Side-chain changes in a minibinder against an AttH domain-containing protein

The target was an AttH domain-containing protein from Gammaproteobacteria, and the binder had 64 residues. All structures and binding changes here were predicted, not measured.

Target: MITENDVYFHPPTSDHYTWAETNYFGFYVAEENIHVGAYVQAKPNLGAVLSSVTIFDGISNTPHEVLYSDCHMHLPMPEGNLDDFKLENGLAITCTKPVMDYHLRFDDKNGVSFDVKYKALMEPYDIHDPKMDPLADRIQDADVISNAAYAGHWDQSGHVTGTLNIRGKIYAVDCVSSMDHSWGLRDEKQLKNFCWMNANFENDTSIHCLYLVDPEQLDNYPTIVHGYVREGSEVFGLKSGSGKVHRNGYLHQFFDLEVEDVRGKVHNFTGTPMTSNPWLAWPLMFLTHSFCRWDKGGIKGWGEVQDLCKEDFNAKIK

Starting binder: RIEDLDSDILDEILDEIYESGDYNNYYEIEVDGDTYYVFAREYDGYLILYIYFKKEPFYYEVEL

Predicted complex (target, then binder):
Amino acid sequence: MITENDVYFHPPTSDHYTWAETNYFGFYVAEENIHVGAYVQAKPNLGAVLSSVTIFDGISNTPHEVLYSDCHMHLPMPEGNLDDFKLENGLAITCTKPVMDYHLRFDDKNGVSFDVKYKALMEPYDIHDPKMDPLADRIQDADVISNAAYAGHWDQSGHVTGTLNIRGKIYAVDCVSSMDHSWGLRDEKQLKNFCWMNANFENDTSIHCLYLVDPEQLDNYPTIVHGYVREGSEVFGLKSGSGKVHRNGYLHQFFDLEVEDVRGKVHNFTGTPMTSNPWLAWPLMFLTHSFCRWDKGGIKGWGEVQDLCKEDFNAKIK
Amino acid sequence: RIEDLDSDILDEILDEIYESGDYNNYYEIEVDGDTYYVFAREYDGYLILYIYFKKEPFYYEVEL
């Protein structure tokens, strides 16, 4: 069960190099097809923080062709705690209500900055709590998302408001997006191919889940690991799901996705990437990131997909 | 704070990576009884190294 104390760094359970604690926040300006990802992965046993502030506005196979990338694999650990810290790249995160509300700031001192507030629309969705997530026991038994599943993880939908400045052009941010917070032994070599996604619809509904990717057919998402449907203030765990993705190489072209919640309600939705790019958030691998327009029964939404397909991406970024 | 690795230590790390033939991997490399944690990736004709030692990070770009 996630509590207010989980906003702080968790003590490593060993000196192993794979111990990591992460926060990710996404937000966007839908009318401009702009998506921002703000990512922090602390590795206290290595004395380093990995951080990415990446802004996507197009489609490219080349990591350097994103609108903006500030990606560091070796920043020093901050002096603060995970509830209130500033990194040397200019990213600062302050928790203003434990596990619920955050103030996210960035200033690269070179014309790119943001100042946004994240306000949770739901309690933390604890993937290890079988009262919330009907698949909680499967994660432990199957070792599906290796070390991330063993210590702690929550996902959450939130309302993000504020400003984004890209080289003198000011954008108003007002969107529903997602965050996660994770800690544990994260061995990149042992991770399965996965798809982390959120979809936030105009009828105050959010779908968030993590699919597995079929390693022999990368266009197939045969099952989910965890997820939820949020309808206003009510949250329903997902008990199953599957999907198809159409690709050009690793880039996403179209999603046809399905999930079933604990009520037995089936949600079918399709997605069109407005952006699709490699995302170099990890030292050994990248994910394919897409900012997507979603459609569920004629109701429009927005959100993102991050999927990992390890087999060929490193060869293609040469 | 160590600002740079000894060139002999870096050379031993590179030798192990070159012997492995896998330029996109994680390594734990022992040099003179000390363990170095290394993430290596190949990009644009360079071998990119993130090396961690005694909670200090190091970064190298090595032409292939």

The site consisted mostly of loops, including target Y17, L46, H64, M73, H74, P283 and L284, with A48 on a strand. The binder met it mainly with tyrosine-rich strands. Each mutant was made from the running best, initially the starting binder.

In this binder, Y50F+Y52N was predicted to reduce binding. On binder strand 3, Y50 had rested on target M73, while Y52 lay against L46 and A48 and hydrogen-bonded to the M73 backbone. No reliable complex emerged, but small, polar asparagine probably covered those nonpolar residues poorly.

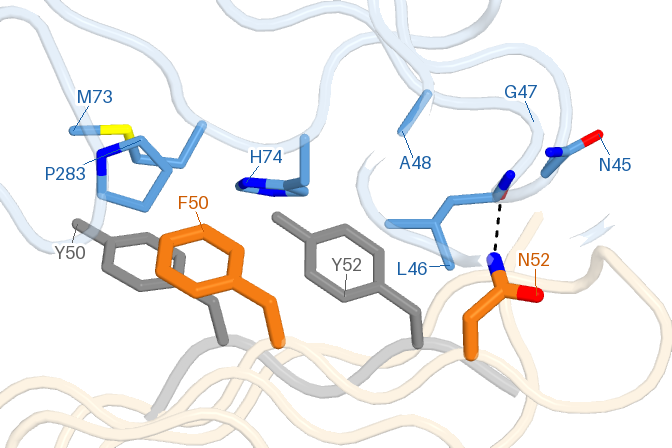
Y52N and Y50F near target L46, A48 and M73, with old side chains gray, new ones orange and target residues blue. Here and below, any dashes link polar atoms that lie close in one sampled model; the text counts only contacts that most of the models share.

With R41E+Y52S in place, the binder was expected to underperform the running best. R41, on strand 2, had hydrogen-bonded to the target P283 backbone. The pose was uncertain, but glutamate cannot donate that bond and serine lacks the reach of Y52.

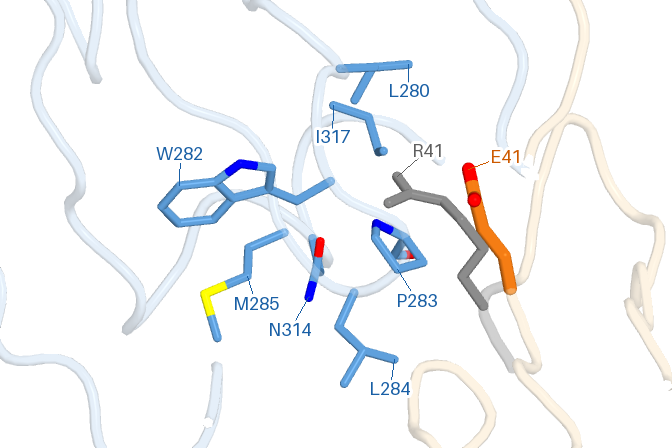
R41E laid onto the earlier pose, near target W282, P283 and L284.

Next to the running best, K55S+Y59M bound worse in the model. The binder's loop residue K55 had lain along target N45, L46 and G47, and Y59, on strand 4, against H74. Losing a long side chain and a ring may have thinned the packing, though the placement was unreliable.

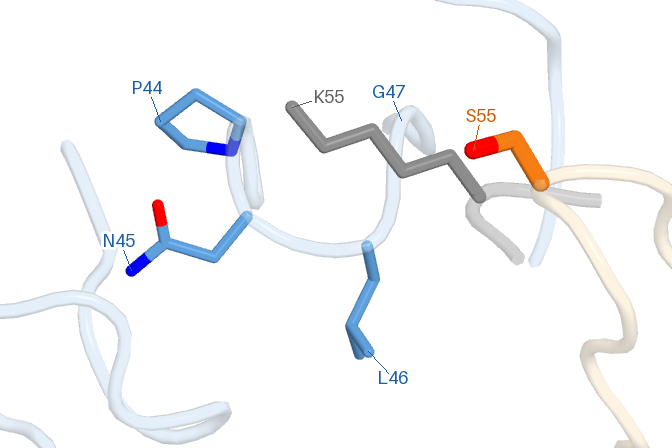
K55S beside target N45, L46 and G47.

Bearing Y37P+Y43L, the binder was predicted to bind less strongly. On strand 2, Y37 had covered target L46, and Y43 had touched H64 and I317, hydrogen-bonding to H64. No clear pose resulted. Proline tends to disrupt strands, and leucine cannot make that bond.

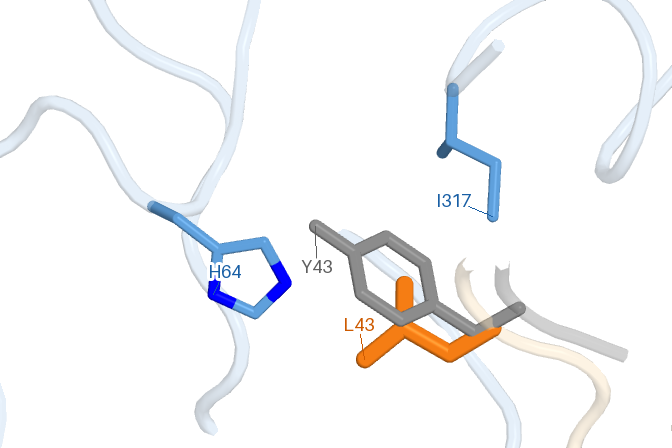
Y43L beside target H64 and I317.

Y37E+R41W showed poorer predicted binding, with no dependable pose. It plausibly put a charge against target L46 and a bulky ring where arginine had reached the P283 backbone.

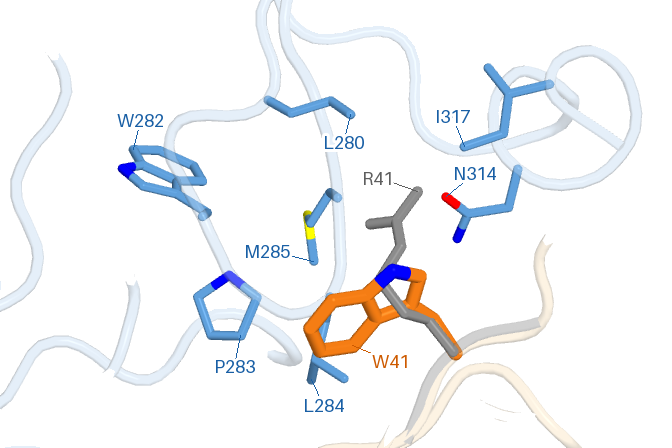
R41W laid onto the earlier pose, near target W282, P283 and L284.

Y26R+E42Q left predicted binding about the same, but the pose changed. Y26, on strand 1, had leaned on target Y17, whereas R26 touched H246 and hydrogen-bonded to Q253. E42's salt bridge to target K318 disappeared, and Q42 found no steady partner. The tie therefore said little about arginine at the original site, and the mutant was not kept.

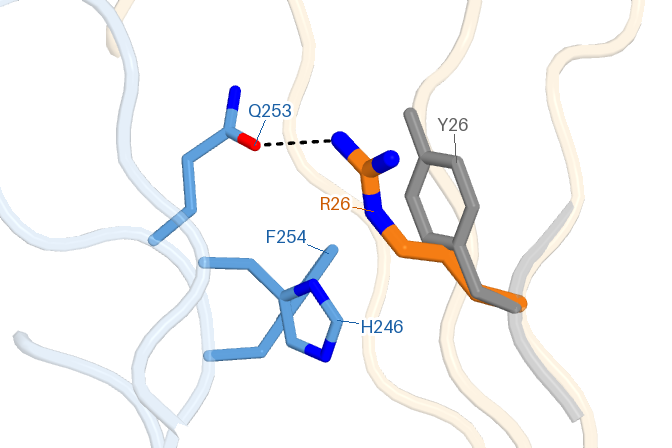
Y26R near target H246, Q253 and F254, with the old binder laid onto the new pose.

With N25Y+E28W, the binder underperformed the running best in the prediction. On strand 1, N25 had only grazed target K189 and L284, and E28 had grazed Y17. The mutant could not be placed reliably, and those faint contacts did not explain the loss.

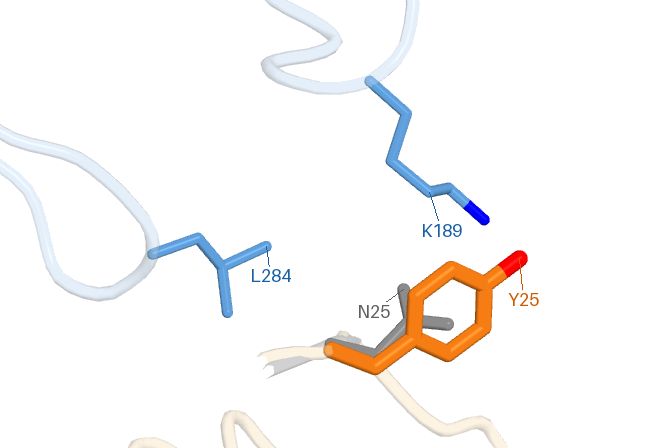
N25Y laid onto the earlier pose, near target K189 and L284.

Compared with the running best, N25D+Y26F was predicted to bind better. Aspartate turned a glancing contact into a salt bridge with target K189, while F26 stayed on Y17 without needing a hydroxyl. Binder Y50 gained target H74, and binder F39 lost Y17. The charge pair was a plausible cause, though not tested alone. Both changes were carried forward.

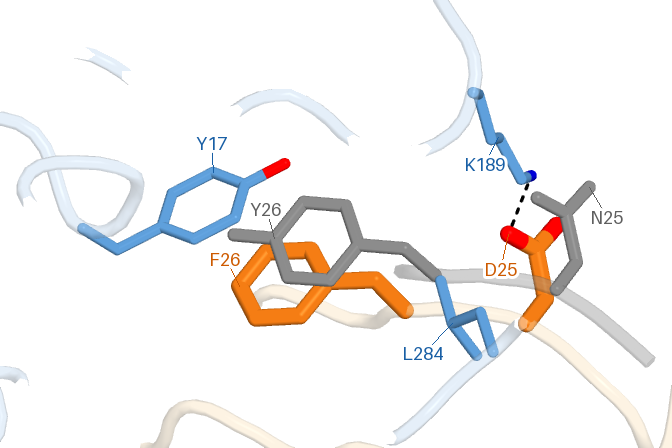
Y26F and N25D beside target Y17, K189 and L284.

Bearing N24S+P57Y, the binder was expected to bind far less strongly. N24, on strand 1, had touched target F313, and P57, on strand 4, had nestled against A48 and H74. Tyrosine may have been too large for proline's place, but no trustworthy pose confirmed this.

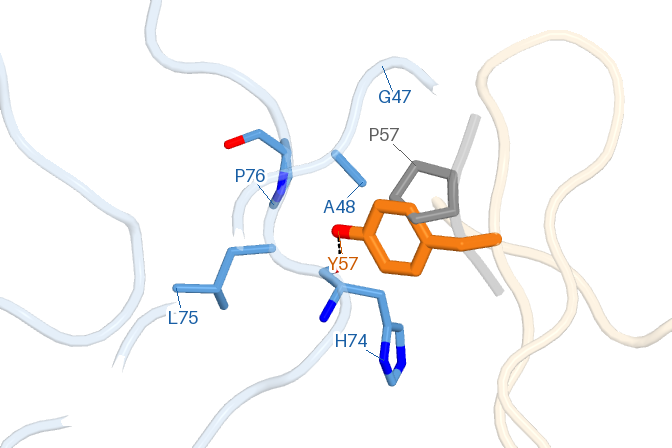
P57Y near target A48, H74 and P76.

D25N+F39Y showed much poorer predicted binding and an uncertain pose. It removed the charge that paired with target K189 and added a hydroxyl on strand 2, where F39 had met nonpolar P283 and L284. Either could have hurt.

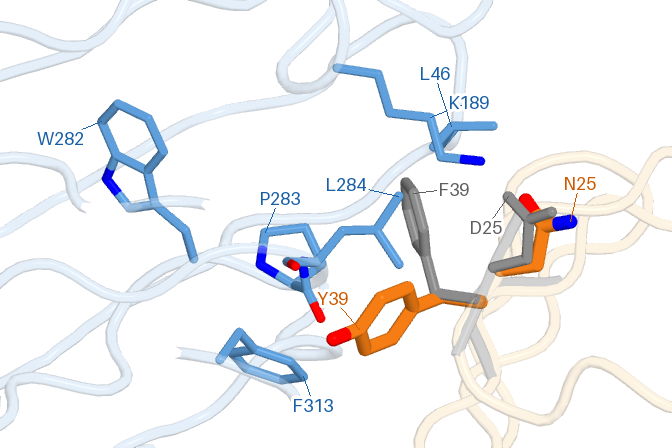
F39Y and D25N laid onto the earlier pose, near target K189, P283 and L284.

F26V+Y50L sharply reduced predicted binding. F26 had contacted target Y17, and Y50 had spanned M73 and H74. The complex was poorly defined, but smaller branched side chains may have matched these partners less well than flat rings.

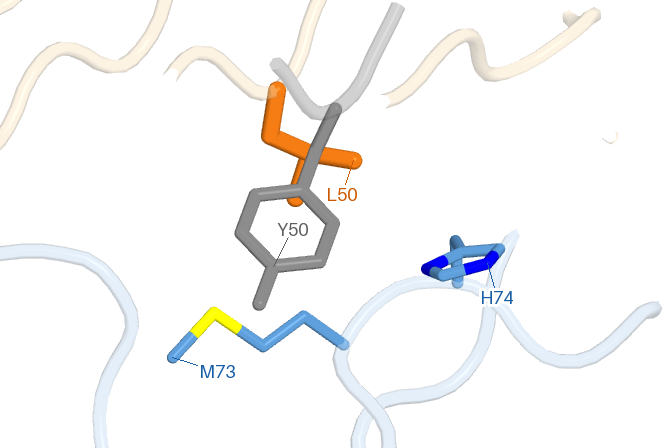
Y50L beside target M73 and H74.

With E42S+Y52W, the binder was predicted to fall far short of the running best. By then E42 only brushed target I317, making Y52 the likelier source. Tryptophan may have fitted badly at L46 and A48 or missed the M73 backbone bond, though the pose was unresolved.

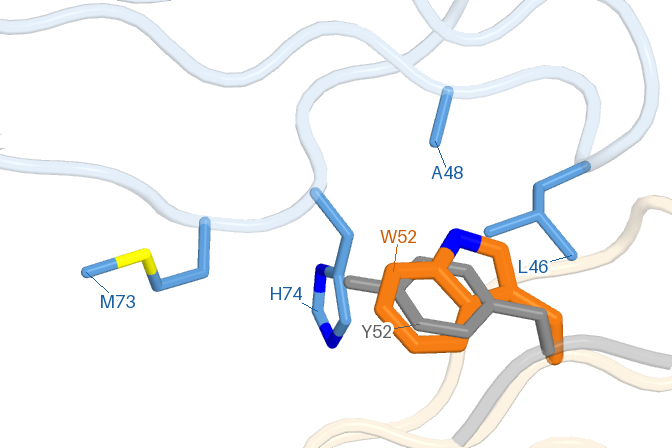
Y52W near target L46, A48 and M73.

Next to the running best, R1K+Y37E bound far worse in the model, with no convincing pose. The binder's terminal R1 had formed a salt bridge with target E88, and Y37 had covered Y17 and L46. Lysine kept the charge, so suspicion fell more on glutamate replacing a packing ring.

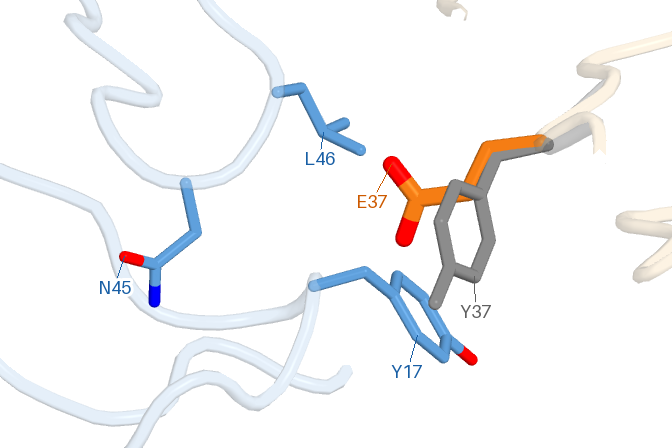
Y37E laid onto the earlier pose, near target Y17, N45 and L46.

Bearing F39L+R41H, the binder was predicted to bind more strongly. Leucine kept phenylalanine's contacts with target P283 and L284 and added M73. R41 had by then only skimmed M73, L280, W282 and P283, whereas H41 settled against L284. The more compact pair seemed to suit this nonpolar patch, although binder Y43 lost its hydrogen bond to target H64. Both changes were kept.

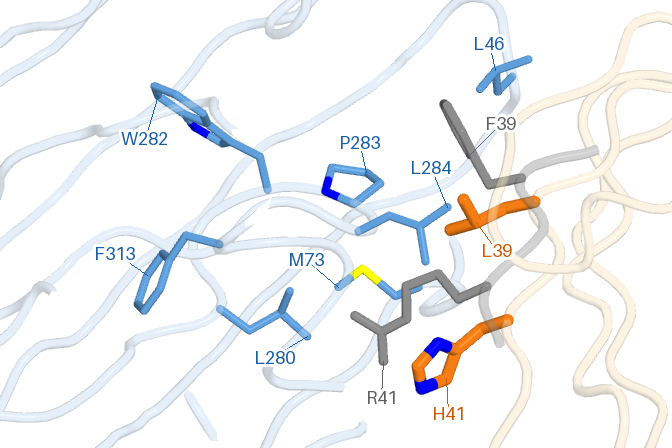
F39L and R41H near target M73, P283 and L284.

F26V+Y52F showed much poorer predicted binding. V26 still touched target Y17. F52 kept L46 and A48 and added H74, but lost the M73 backbone bond, while binder P57 lost A48. This suggested that Y52's hydroxyl mattered, though V26 could have shared the blame.

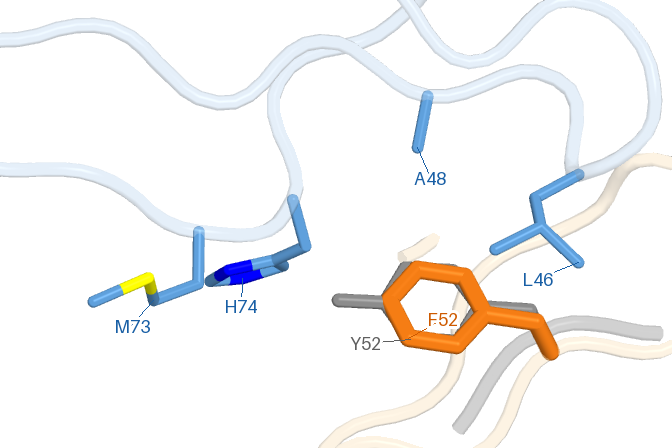
Y52F near target L46, A48, M73 and H74.

In this binder, A40V+F53Y boosted predicted binding. A40, on strand 2, had just brushed target L284, V40 made no steady contact, and neither residue at 53, on strand 3, did either. Elsewhere, binder F26 gained target L46, and H41 traded L284 for M73 and a hydrogen bond to the P283 backbone. The effect was presumably indirect, perhaps through valine's preference for strands. Both changes were carried forward.

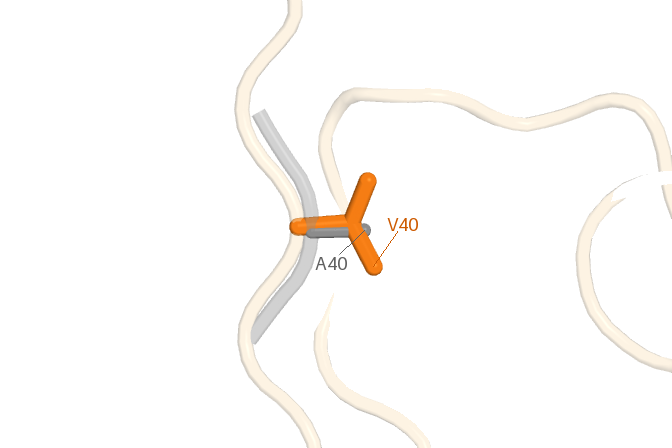
A40V, with no target residue close enough to draw.

With F26Y+Y50F, the binder was expected to underperform the running best by a wide margin. Y26 kept target Y17 but exchanged L46 for P283 and L284, and F50 kept M73 and H74. Binder N24 gained a hydrogen bond to the target L284 backbone, while L39 lost L284. The added hydroxyl at 26 may have disturbed the packing, but the contacts did not clearly explain so large a drop.

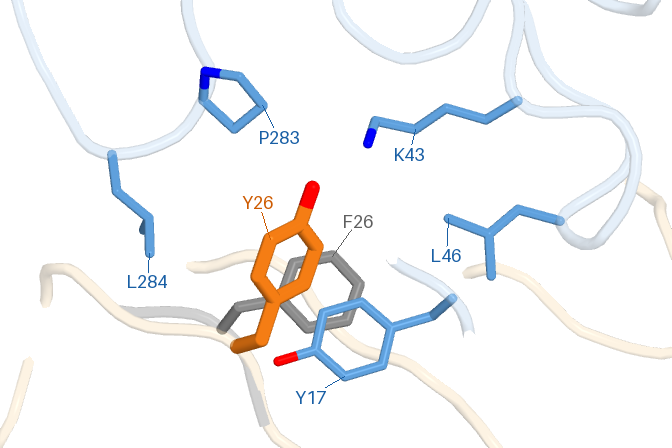
F26Y near target Y17, L46, P283 and L284.

The best design carried N25D+Y26F+F39L+A40V+R41H+F53Y. It was predicted to bind far better than the start, with a confidently modelled interface.

Final binder: RIEDLDSDILDEILDEIYESGDYNDFYEIEVDGDTYYVLVHEYDGYLILYIYYKKEPFYYEVEL

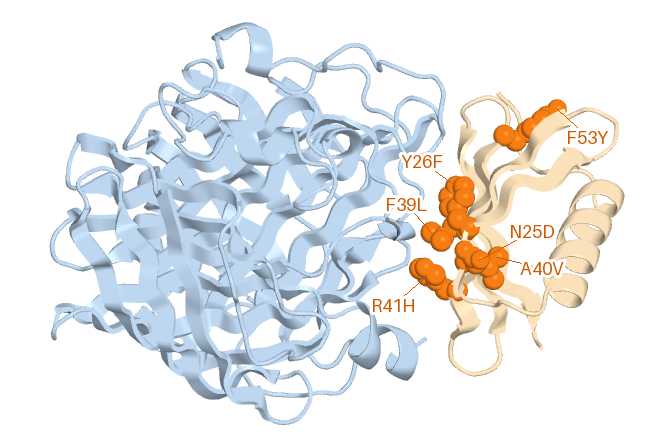
The final complex, with the target pale blue, the binder pale orange and side chains that differ from the start as orange spheres.

Since changes came in pairs, the preference at each position remained an inference. The predictions favored binder rings at 26 and 37 over target Y17 and L46, with phenylalanine at 26, and an aspartate at 25 facing K189. Around target M73, P283 and L284, they favored leucine at 39 and histidine at 41, supported by V40 and Y53 away from the interface. Tyrosine at 52 combined packing on L46 and A48 with a bond to the M73 backbone, and every mutant replacing it did worse. Binder Y50, P57 and Y59 surrounded target H74, while Y43 met H64 and K55 lay along N45 and L46.

The predictions argued against glutamate or proline at 37, glutamate or tryptophan at 41, valine at 26, a large ring at 57, and giving up the tyrosines at 50 and 52. Overall, they favored close nonpolar packing held by one salt bridge and hydrogen bonds to the target's backbone.